Q: The target is proteinase inhibitor I78 from Streptomycetaceae, with this sequence: MAPDSAAPDSPQDDPERDDPERYVGLSSETAEQRAHARGWSTVRVLAPDAIITMEFLSGRLNLAVQDGTVVRCWKG

The starting minibinder is: QPPLPDDEEIDKMFDSFRTQVLSAFKVRGMSPKEIKKTLKEQYYDAKHSPKYKWSKKQKEELKKFLKELYKEAVQ

Modelled complex:
């Protein structure tokens, strides 16, 4: 059993309605589990020093992770 | 076939890119010369990407965005 610190089984499994700010401060593991439960197709985990390309992908949630903790989160 | 970006998606893409690369420039301690080289490469990569059809106006917006980002990064 992998307990979730948030409410169980949110009725919101529509990523368009998810709020990225709710991921900031979570462990990377918890954030990934929540993102998948919320219906995100892809979760991209990035180091704070990663140089990304210019793109926007529907269904992807981005997590900038420092020392195992999400410090920024955004859609695309 | 991936959709073309609309103005709203382009704005989100620019904002997300700005936020992450400014963090990366700071964490890496990049010099202004290194920042300029990186942003120039990003311009060419985005402009020539097969993923999106950029209109002429959108290409000009991209160039303007990256020039302003450079100024912000080196202040």
């Amino acid at each position: 059993m992998a307990p979730d610190s948030a409410a169980p089984d949110s009725p919101q499994d529509d990523p368009e309605r998810d709020d990225p700010e709710r991921y900031v401060g979570l462990s990377s593991e918890t954030a990934e589990q929540r993102a998948h439960a919320r219906g995100w197709s892809t979760v991209r985990v990035l180091a704070p020093d990663a140089i990304i390309t210019m793109e926007f992908l529907s269904g992807r949630l981005n997590l900038a992770v420092q020392d195992g903790t999400v410090v920024r989160c955004w859609k695309g | 076939q991936p959709p073309l970006p609309d103005d709203e998606e382009i704005d989100k893409m620019f904002d997300s890119f700005r936020t992450q690369v400014l963090s990366a420039f700071k964490v890496r301690g990049m010099s202004p010369k290194e920042i300029k080289k990186t942003l120039k490469e990003q311009y060419y990569d985005a402009k020539h990407s097969p993923k999106y059809k950029w209109s002429k106006k959108q290409k000009e917006e991209l160039k303007k965005f990256l020039k302003e980002l450079y100024k912000e990064a080196v202040q």

A: All structures and binding outcomes here are computed predictions, not measurements.

Q: The first mutant combines Lys12→Gly, Gln20→Asn and Val21→Ile. Binder Lys12 rests on target Phe56, and Val21 grazes target Ile52. Gln20 touches the target's Ile52 and Trp74 and hydrogen-bonds to its Arg72 and the backbone of Ala47, Pro48 and Ala50. Should this combination be avoided?

A: Yes, predicted binding drops, so the start remains the reference. Asn20 bonds to the target backbone at Ala50 and Ile52, and Ile21 meets target Ile51, but Gly12 hardly reaches Phe56. Glycine may cost both packing and helix stability.

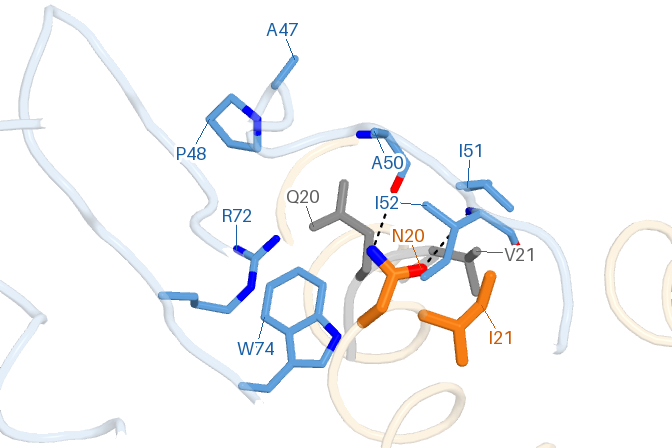
Gln20→Asn and Val21→Ile near target Ala50, Ile51 and Ile52, with old side chains gray, new ones orange and target residues blue. Here and below, any dashes link polar atoms that lie close in one sampled model; a bond that most other predictions lack is treated as absent in the text.

Q: Binder Phe14 touches target Met54, Ser16 touches target Trp74, and Arg28 bonds to target Asp49's backbone. Are Phe14→Leu, Ser16→Thr and Arg28→Leu harmful or helpful to the complex?

A: Very harmful, by prediction, and no reliable pose emerges. Leucine cannot make arginine's hydrogen bond, which may contribute.

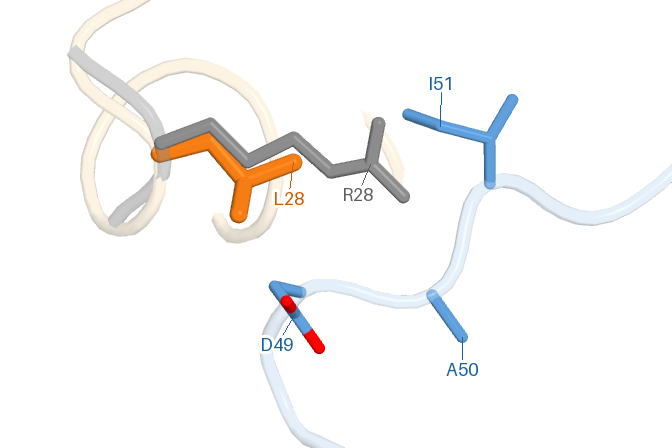
Arg28→Leu, laid onto the reference pose, beside target Asp49, Ala50 and Ile51.

Q: Binder Lys12 contacts target Phe56, Met13 lies against target Met54 and Glu55, and Phe17 covers target Ile52, Thr53 and Met54. How do Lys12→Val, Met13→Lys and Phe17→Arg affect the thermodynamic favourability of binding?

A: It is predicted to go down. Val12 and Lys13 make no lasting contact, while Arg17 touches the target's Met54 and Trp74 and bonds to its Thr53 and Lys75 backbone. Charged side chains probably suit this greasy patch poorly.

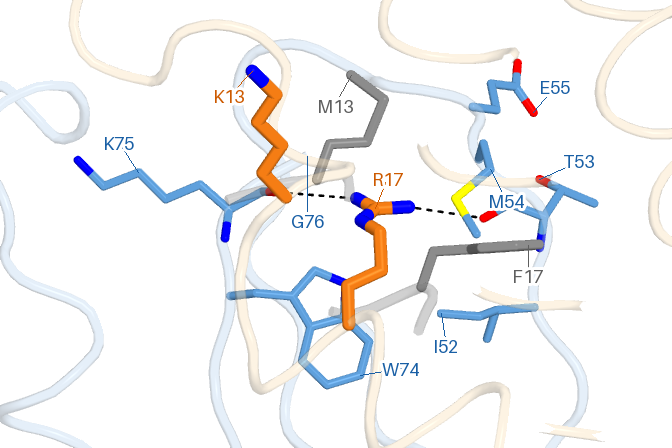
Phe17→Arg and Met13→Lys near target Thr53, Met54 and Trp74, with the old binder laid onto the new pose.

Q: Should Phe17→Arg be avoided alongside Gln42→Met and Phe65→His? Binder Gln42 bonds to target Ile52's backbone, and both phenylalanines contact target Met54.

A: Yes, modelled binding drops. Met42 reaches Met54 but gives up the hydrogen bond, and His65 has no stable contact. Arg17 bonds to the target backbone at Glu55 and Gly76, yet sits near target Arg60, which may repel it.

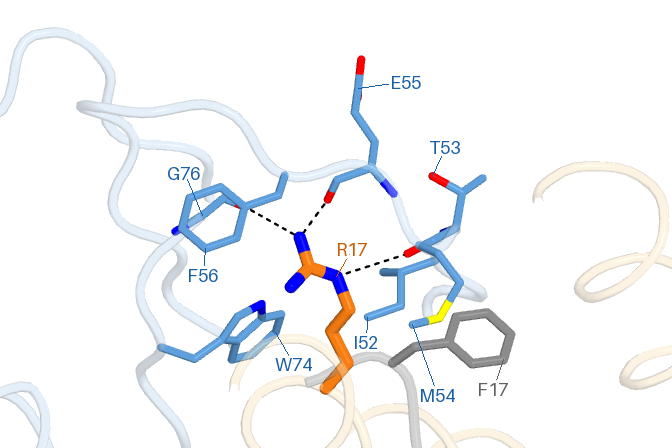
Phe17→Arg among target Ile52, Met54, Glu55, Trp74 and Gly76.

Q: Are Met13→Asp, Phe17→Trp and Thr19→Asp harmful or helpful? Binder Met13 and Phe17 both press on target Met54, and Thr19 touches target Arg72.

A: They are predicted to be very harmful, and the binder cannot be placed with confidence. Aspartate is a poor helix former and tryptophan may be too bulky, but either explanation is conjecture.

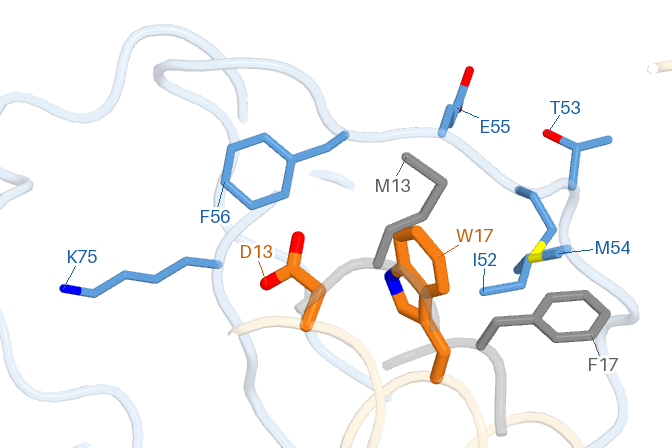
Phe17→Trp and Met13→Asp, laid onto the reference pose, near target Ile52, Met54 and Glu55.

Q: Binder Ser16 meets target Trp74, Phe25 meets target Ile51, and Ala46 just brushes target Met54. How do Ser16→Leu, Phe25→Leu and Ala46→Leu affect the favourability of binding?

A: It falls sharply in the prediction. There is no trustworthy pose to explain why, though leucines replacing two small residues could crowd the interface.

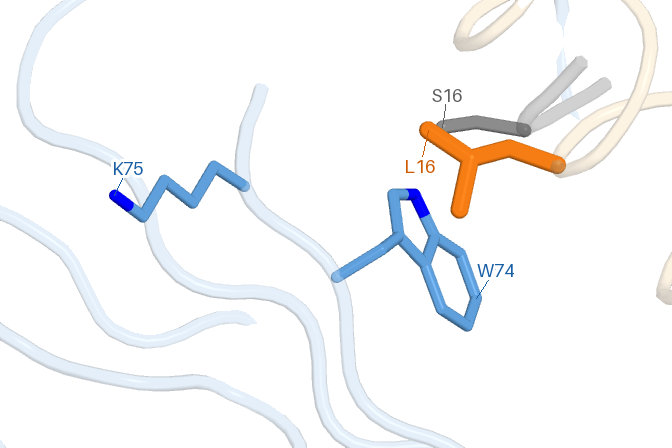
Ser16→Leu beside target Trp74 and Lys75.

Q: Should Glu9→Leu, Thr19→Ile and Gln20→Asn be avoided? Binder Glu9 lies on target Phe56, Thr19 on target Arg72, and Gln20 bonds to that arginine and the target's loop backbone.

A: No, they boost predicted binding, and this mutant becomes the reference. Leu9 keeps the Phe56 contact, Ile19 settles on target Trp74, and Asn20 bonds to the target backbone at Ala50 and Ile52. Nonpolar side chains plausibly suit the two aromatic rings better, though no single mutation can take the credit.

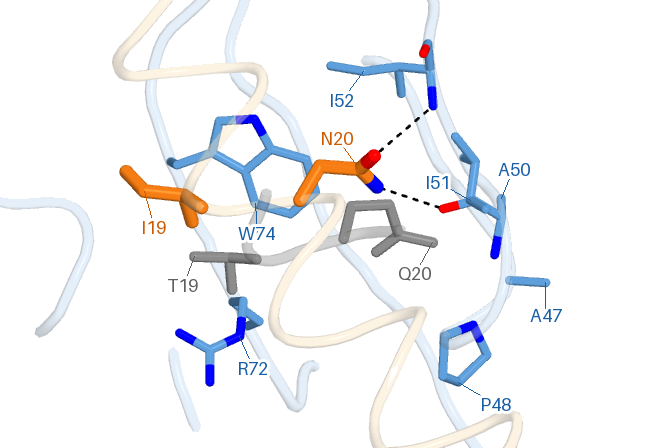
Gln20→Asn and Thr19→Ile near target Ala50, Ile52, Arg72 and Trp74.

Q: Binder Lys12 touches target Phe56, Ser16 now hydrogen-bonds to target Trp74, and Arg28 engages target Asp49 and Ile51. Do Lys12→Phe, Ser16→Lys and Arg28→Tyr harm or help the complex?

A: They harm it greatly in the prediction, leaving the pose uncertain. Losing the hydrogen bonds of Ser16 and Arg28 is one possible cause.

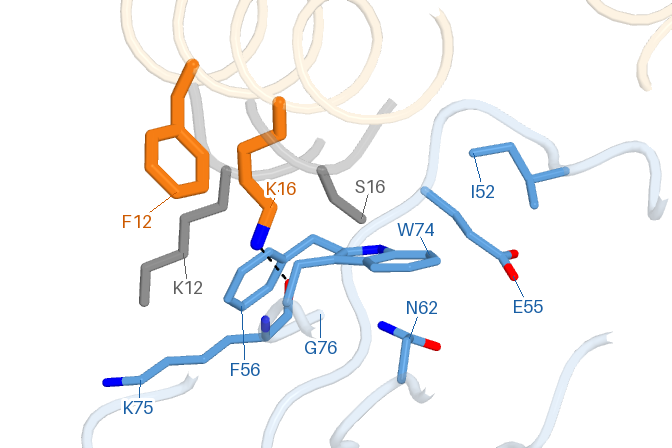
Ser16→Lys and Lys12→Phe near target Phe56, Trp74 and Lys75.

Q: What do Ser16→Glu, Ala24→Tyr and Val27→Tyr do to the favourability of binding? Binder Ser16 bonds to target Trp74, Ala24 touches target Asp49, and Val27 touches target Pro48 and Asp49.

A: Computed favourability goes far down. Glu16 reaches target Phe56 and Lys75, Tyr24 adds target Ile51 and Arg72, and Tyr27 bonds to target Gln66. However, binder Leu9, Phe17 and Ile19 lose target Phe56, Ile52 and Trp74 respectively, suggesting that the added bulk displaces the helix.

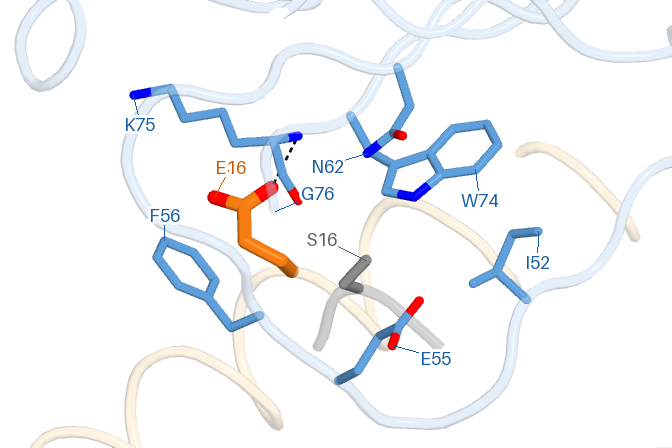
Ser16→Glu among target Phe56, Trp74 and Lys75.

Q: Binder Leu9 rests on target Phe56, Ala24 on target Asp49, and Thr38 skims target Ile51. Should Leu9→Val, Ala24→Leu and Thr38→Ser be avoided?

A: Yes, expected binding drops steeply, with no dependable pose. Leucine may be too large and greasy beside Asp49, but its effect is not isolated.

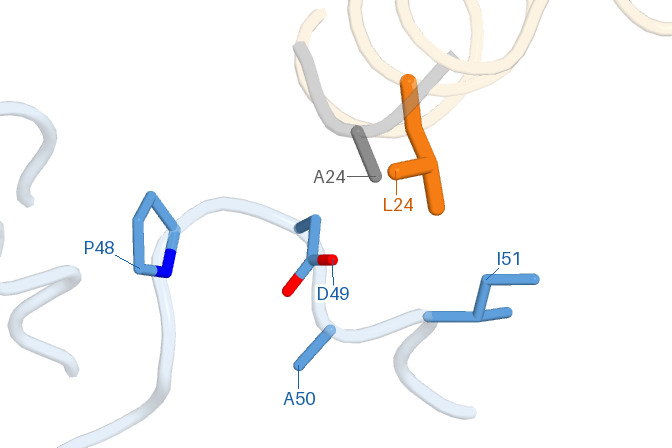
Ala24→Leu beside target Pro48, Asp49 and Ile51.

Q: Are Val21→Ile, Ser23→Pro and His48→Asn harmful or helpful? Binder Val21 touches target Ile51, Ser23 hydrogen-bonds to target Arg72, and His48 has no regular partner on the target.

A: Helpful, as modelled, so all three join the reference. Ile21 stays on Ile51, Pro23 leans on Arg72, and Asn48 remains unengaged. Binder Asn20 gains a hydrogen bond to Arg72, and binder Arg28 a salt bridge with target Asp49. A subtle repositioning of the helix may favour these polar pairs.

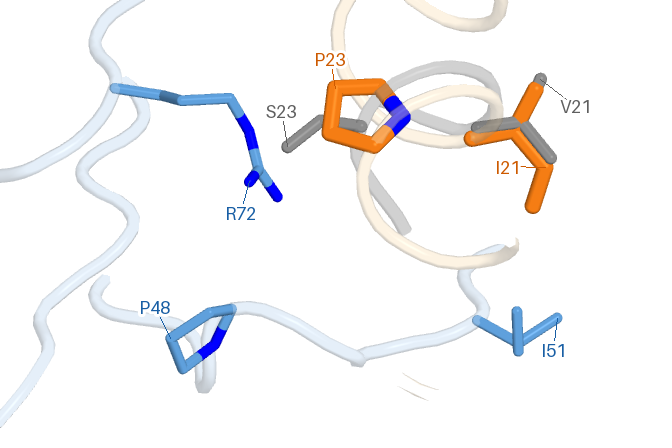
Ser23→Pro and Val21→Ile near target Pro48, Ile51 and Arg72.

Q: Binder Ser16 and Ile19 both contact target Trp74, while Arg28 holds target Asp49 by its side chain and backbone. How is favourability affected by Ser16→His, Ile19→Leu and Arg28→Lys?

A: It is predicted to go down a long way. His16 touches target Phe56, Trp74 and Gly76 without serine's hydrogen bond, and Leu19 stays on Trp74. Lys28 keeps the salt bridge but not the backbone bond. The two missing hydrogen bonds may outweigh the added packing.

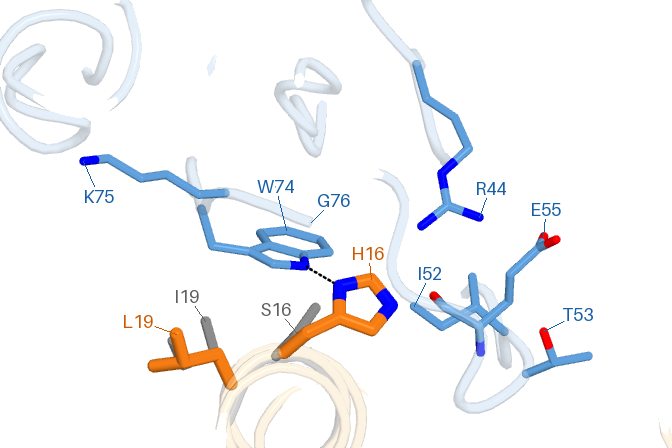
Ser16→His and Ile19→Leu near target Trp74, Lys75 and Gly76.

Q: Should Lys12→Leu, Asp45→Leu and Lys53→Arg be avoided? Binder Lys12 lies against target Phe56, and the other two make no consistent contact.

A: No, predicted binding rises, making this the reference. Leu12 sits on Phe56, Leu45 grazes target Thr53, and binder Arg53 stays unengaged. Leucine may be the better partner for the ring, offsetting a lost salt bridge between binder Lys51 and target Glu55, though the other mutations could contribute.

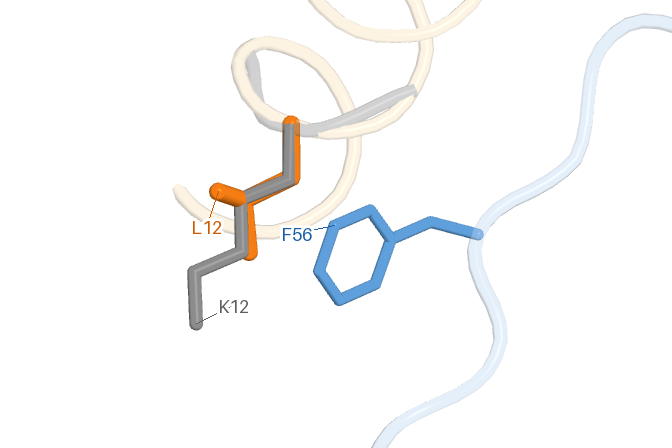
Lys12→Leu beside target Phe56.

Q: Binder Leu9 covers target Phe56, Asn20 bonds to target Ala50 and Arg72, and Phe65 touches target Met54. Are Leu9→Gly, Asn20→His and Phe65→Met harmful or helpful?

A: Harmful, according to the prediction. His20 keeps both hydrogen bonds, but Gly9 and Met65 lose their hold, and binder Phe14 leaves Met54. Thinner packing around Phe56 and Met54 is the likely cost.

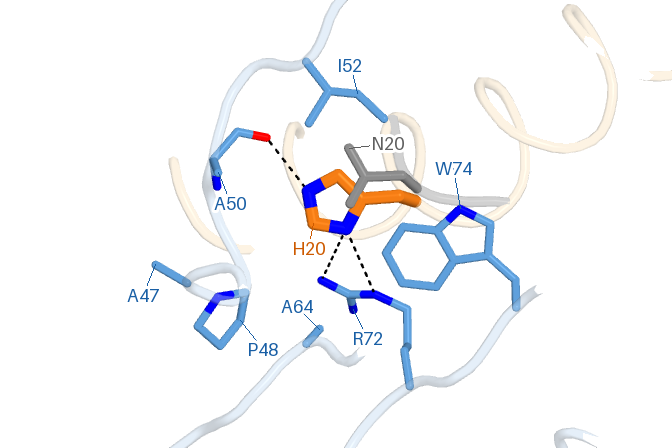
Asn20→His among target Pro48, Ala50, Ile52, Arg72 and Trp74.

Q: How does favourability respond to Leu12→Ala, Phe17→Ile and Phe65→Leu? Binder Leu12 contacts target Phe56, Phe17 contacts target Thr53 and Met54, and Phe65 shares that methionine.

A: Modelled favourability plunges. Ala12 still touches Phe56, but Ile17 retains only Met54, which binder Leu65 and Phe14 no longer hold. The smaller side chains seem to dismantle an aromatic pocket around the methionine.

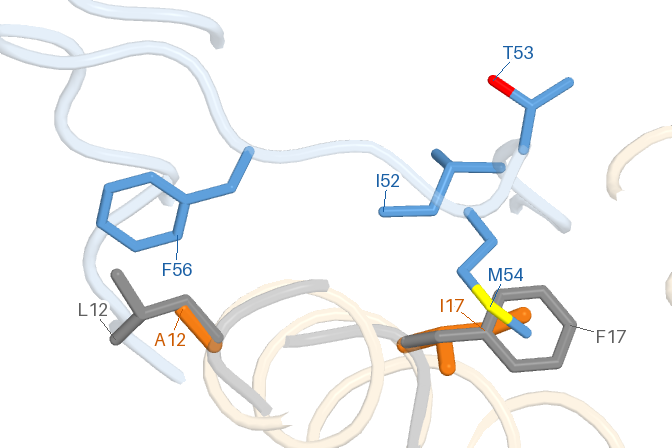
Phe17→Ile and Leu12→Ala near target Thr53, Met54 and Phe56.

Q: Binder Leu12 sits on target Phe56, while Ala24 and Val27 touch target Asp49. Should Leu12→Lys, Ala24→Val and Val27→Ile be avoided?

A: Yes, computed binding drops. Lys12 keeps the ring contact, Val24 adds target Ile51, and Ile27 adds target Pro48, but binder Asn20 loses its bonds to target Ala50 and Arg72. The extra bulk may prop the helix away from the loop.

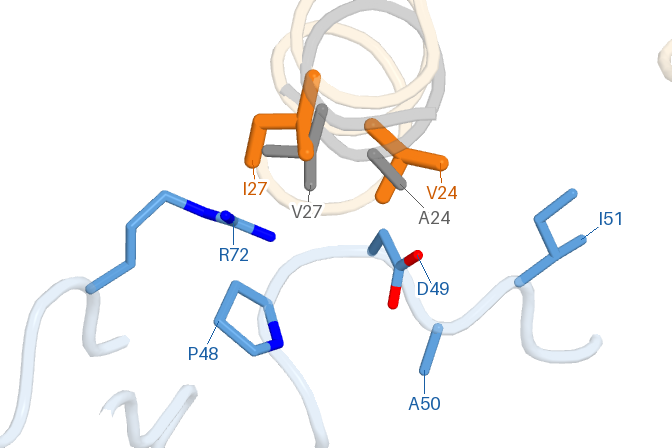
Ala24→Val and Val27→Ile near target Pro48, Asp49 and Ile51.

Q: Do Leu12→Gly, Gln42→Arg and Leu69→Val harm or help? Binder Leu12 meets target Phe56, Gln42 bonds to target Ile52's backbone, and Leu69 has no persistent target contact.

A: They are predicted to harm binding. Arg42 preserves the backbone bond and Val69 stays off the target, but Gly12 scarcely reaches Phe56, and binder Asn20 loses its bond to target Arg72. Again, glycine may weaken both packing and helix.

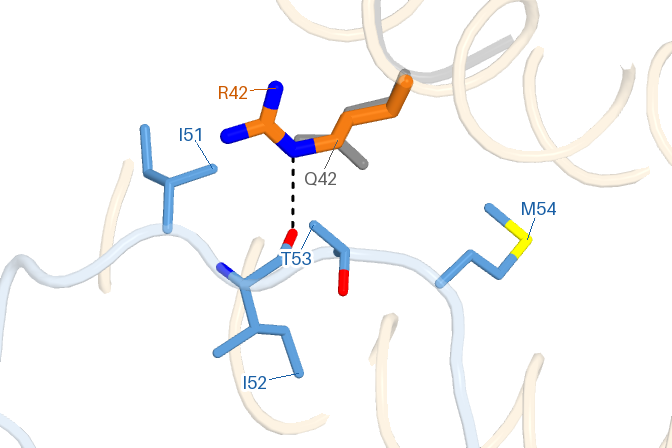
Gln42→Arg beside target Ile51, Ile52, Thr53 and Met54.

Q: Which design is best overall?

A: The one carrying Glu9→Leu, Lys12→Leu, Thr19→Ile, Gln20→Asn, Val21→Ile, Ser23→Pro, Asp45→Leu, His48→Asn and Lys53→Arg. It is predicted to bind far better than the start, with a confidently modelled interface. Its sequence is: QPPLPDDELIDLMFDSFRINILPAFKVRGMSPKEIKKTLKEQYYLAKNSPKYRWSKKQKEELKKFLKELYKEAVQ

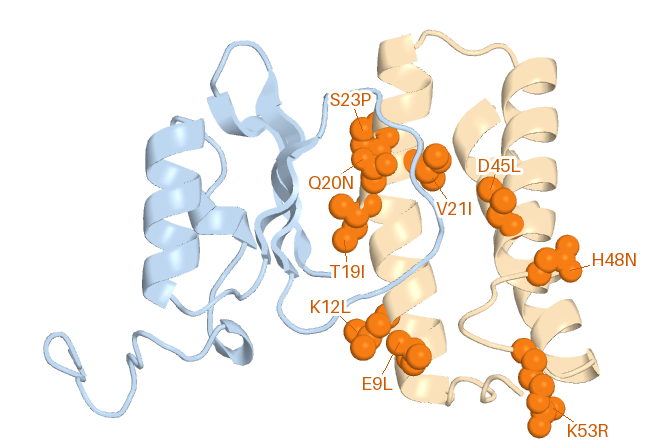
The final complex, with the target pale blue, the binder pale orange and side chains that differ from the start as orange spheres.

Q: What does this target want from a binder?

A: The predictions favour nonpolar cover for its hydrophobic residues, mostly from the binder's first helix: Leu9 and Leu12 on target Phe56, Ile19 on target Trp74, and Ile21 and Phe25 on target Ile51. Binder Met13, Phe14, Phe17, Leu62 and Phe65 surround target Met54, with phenylalanine preferred at 17 and 65.

They also favour well-placed polar groups on the binder: Ser16 bonding to target Trp74, Asn20 to target Ala50 and Arg72, Arg28 to target Asp49, and Gln42 to target Ile52's backbone. Compact Pro23 and Ala24 fit against target Arg72 and Asp49.

They disfavour enlarging binder Ser16 or Ala24, replacing Arg28, putting charges at 13 or 17, and putting glycine at 9 or 12. Because every mutant changes several residues together, these preferences are inferred from recurring patterns.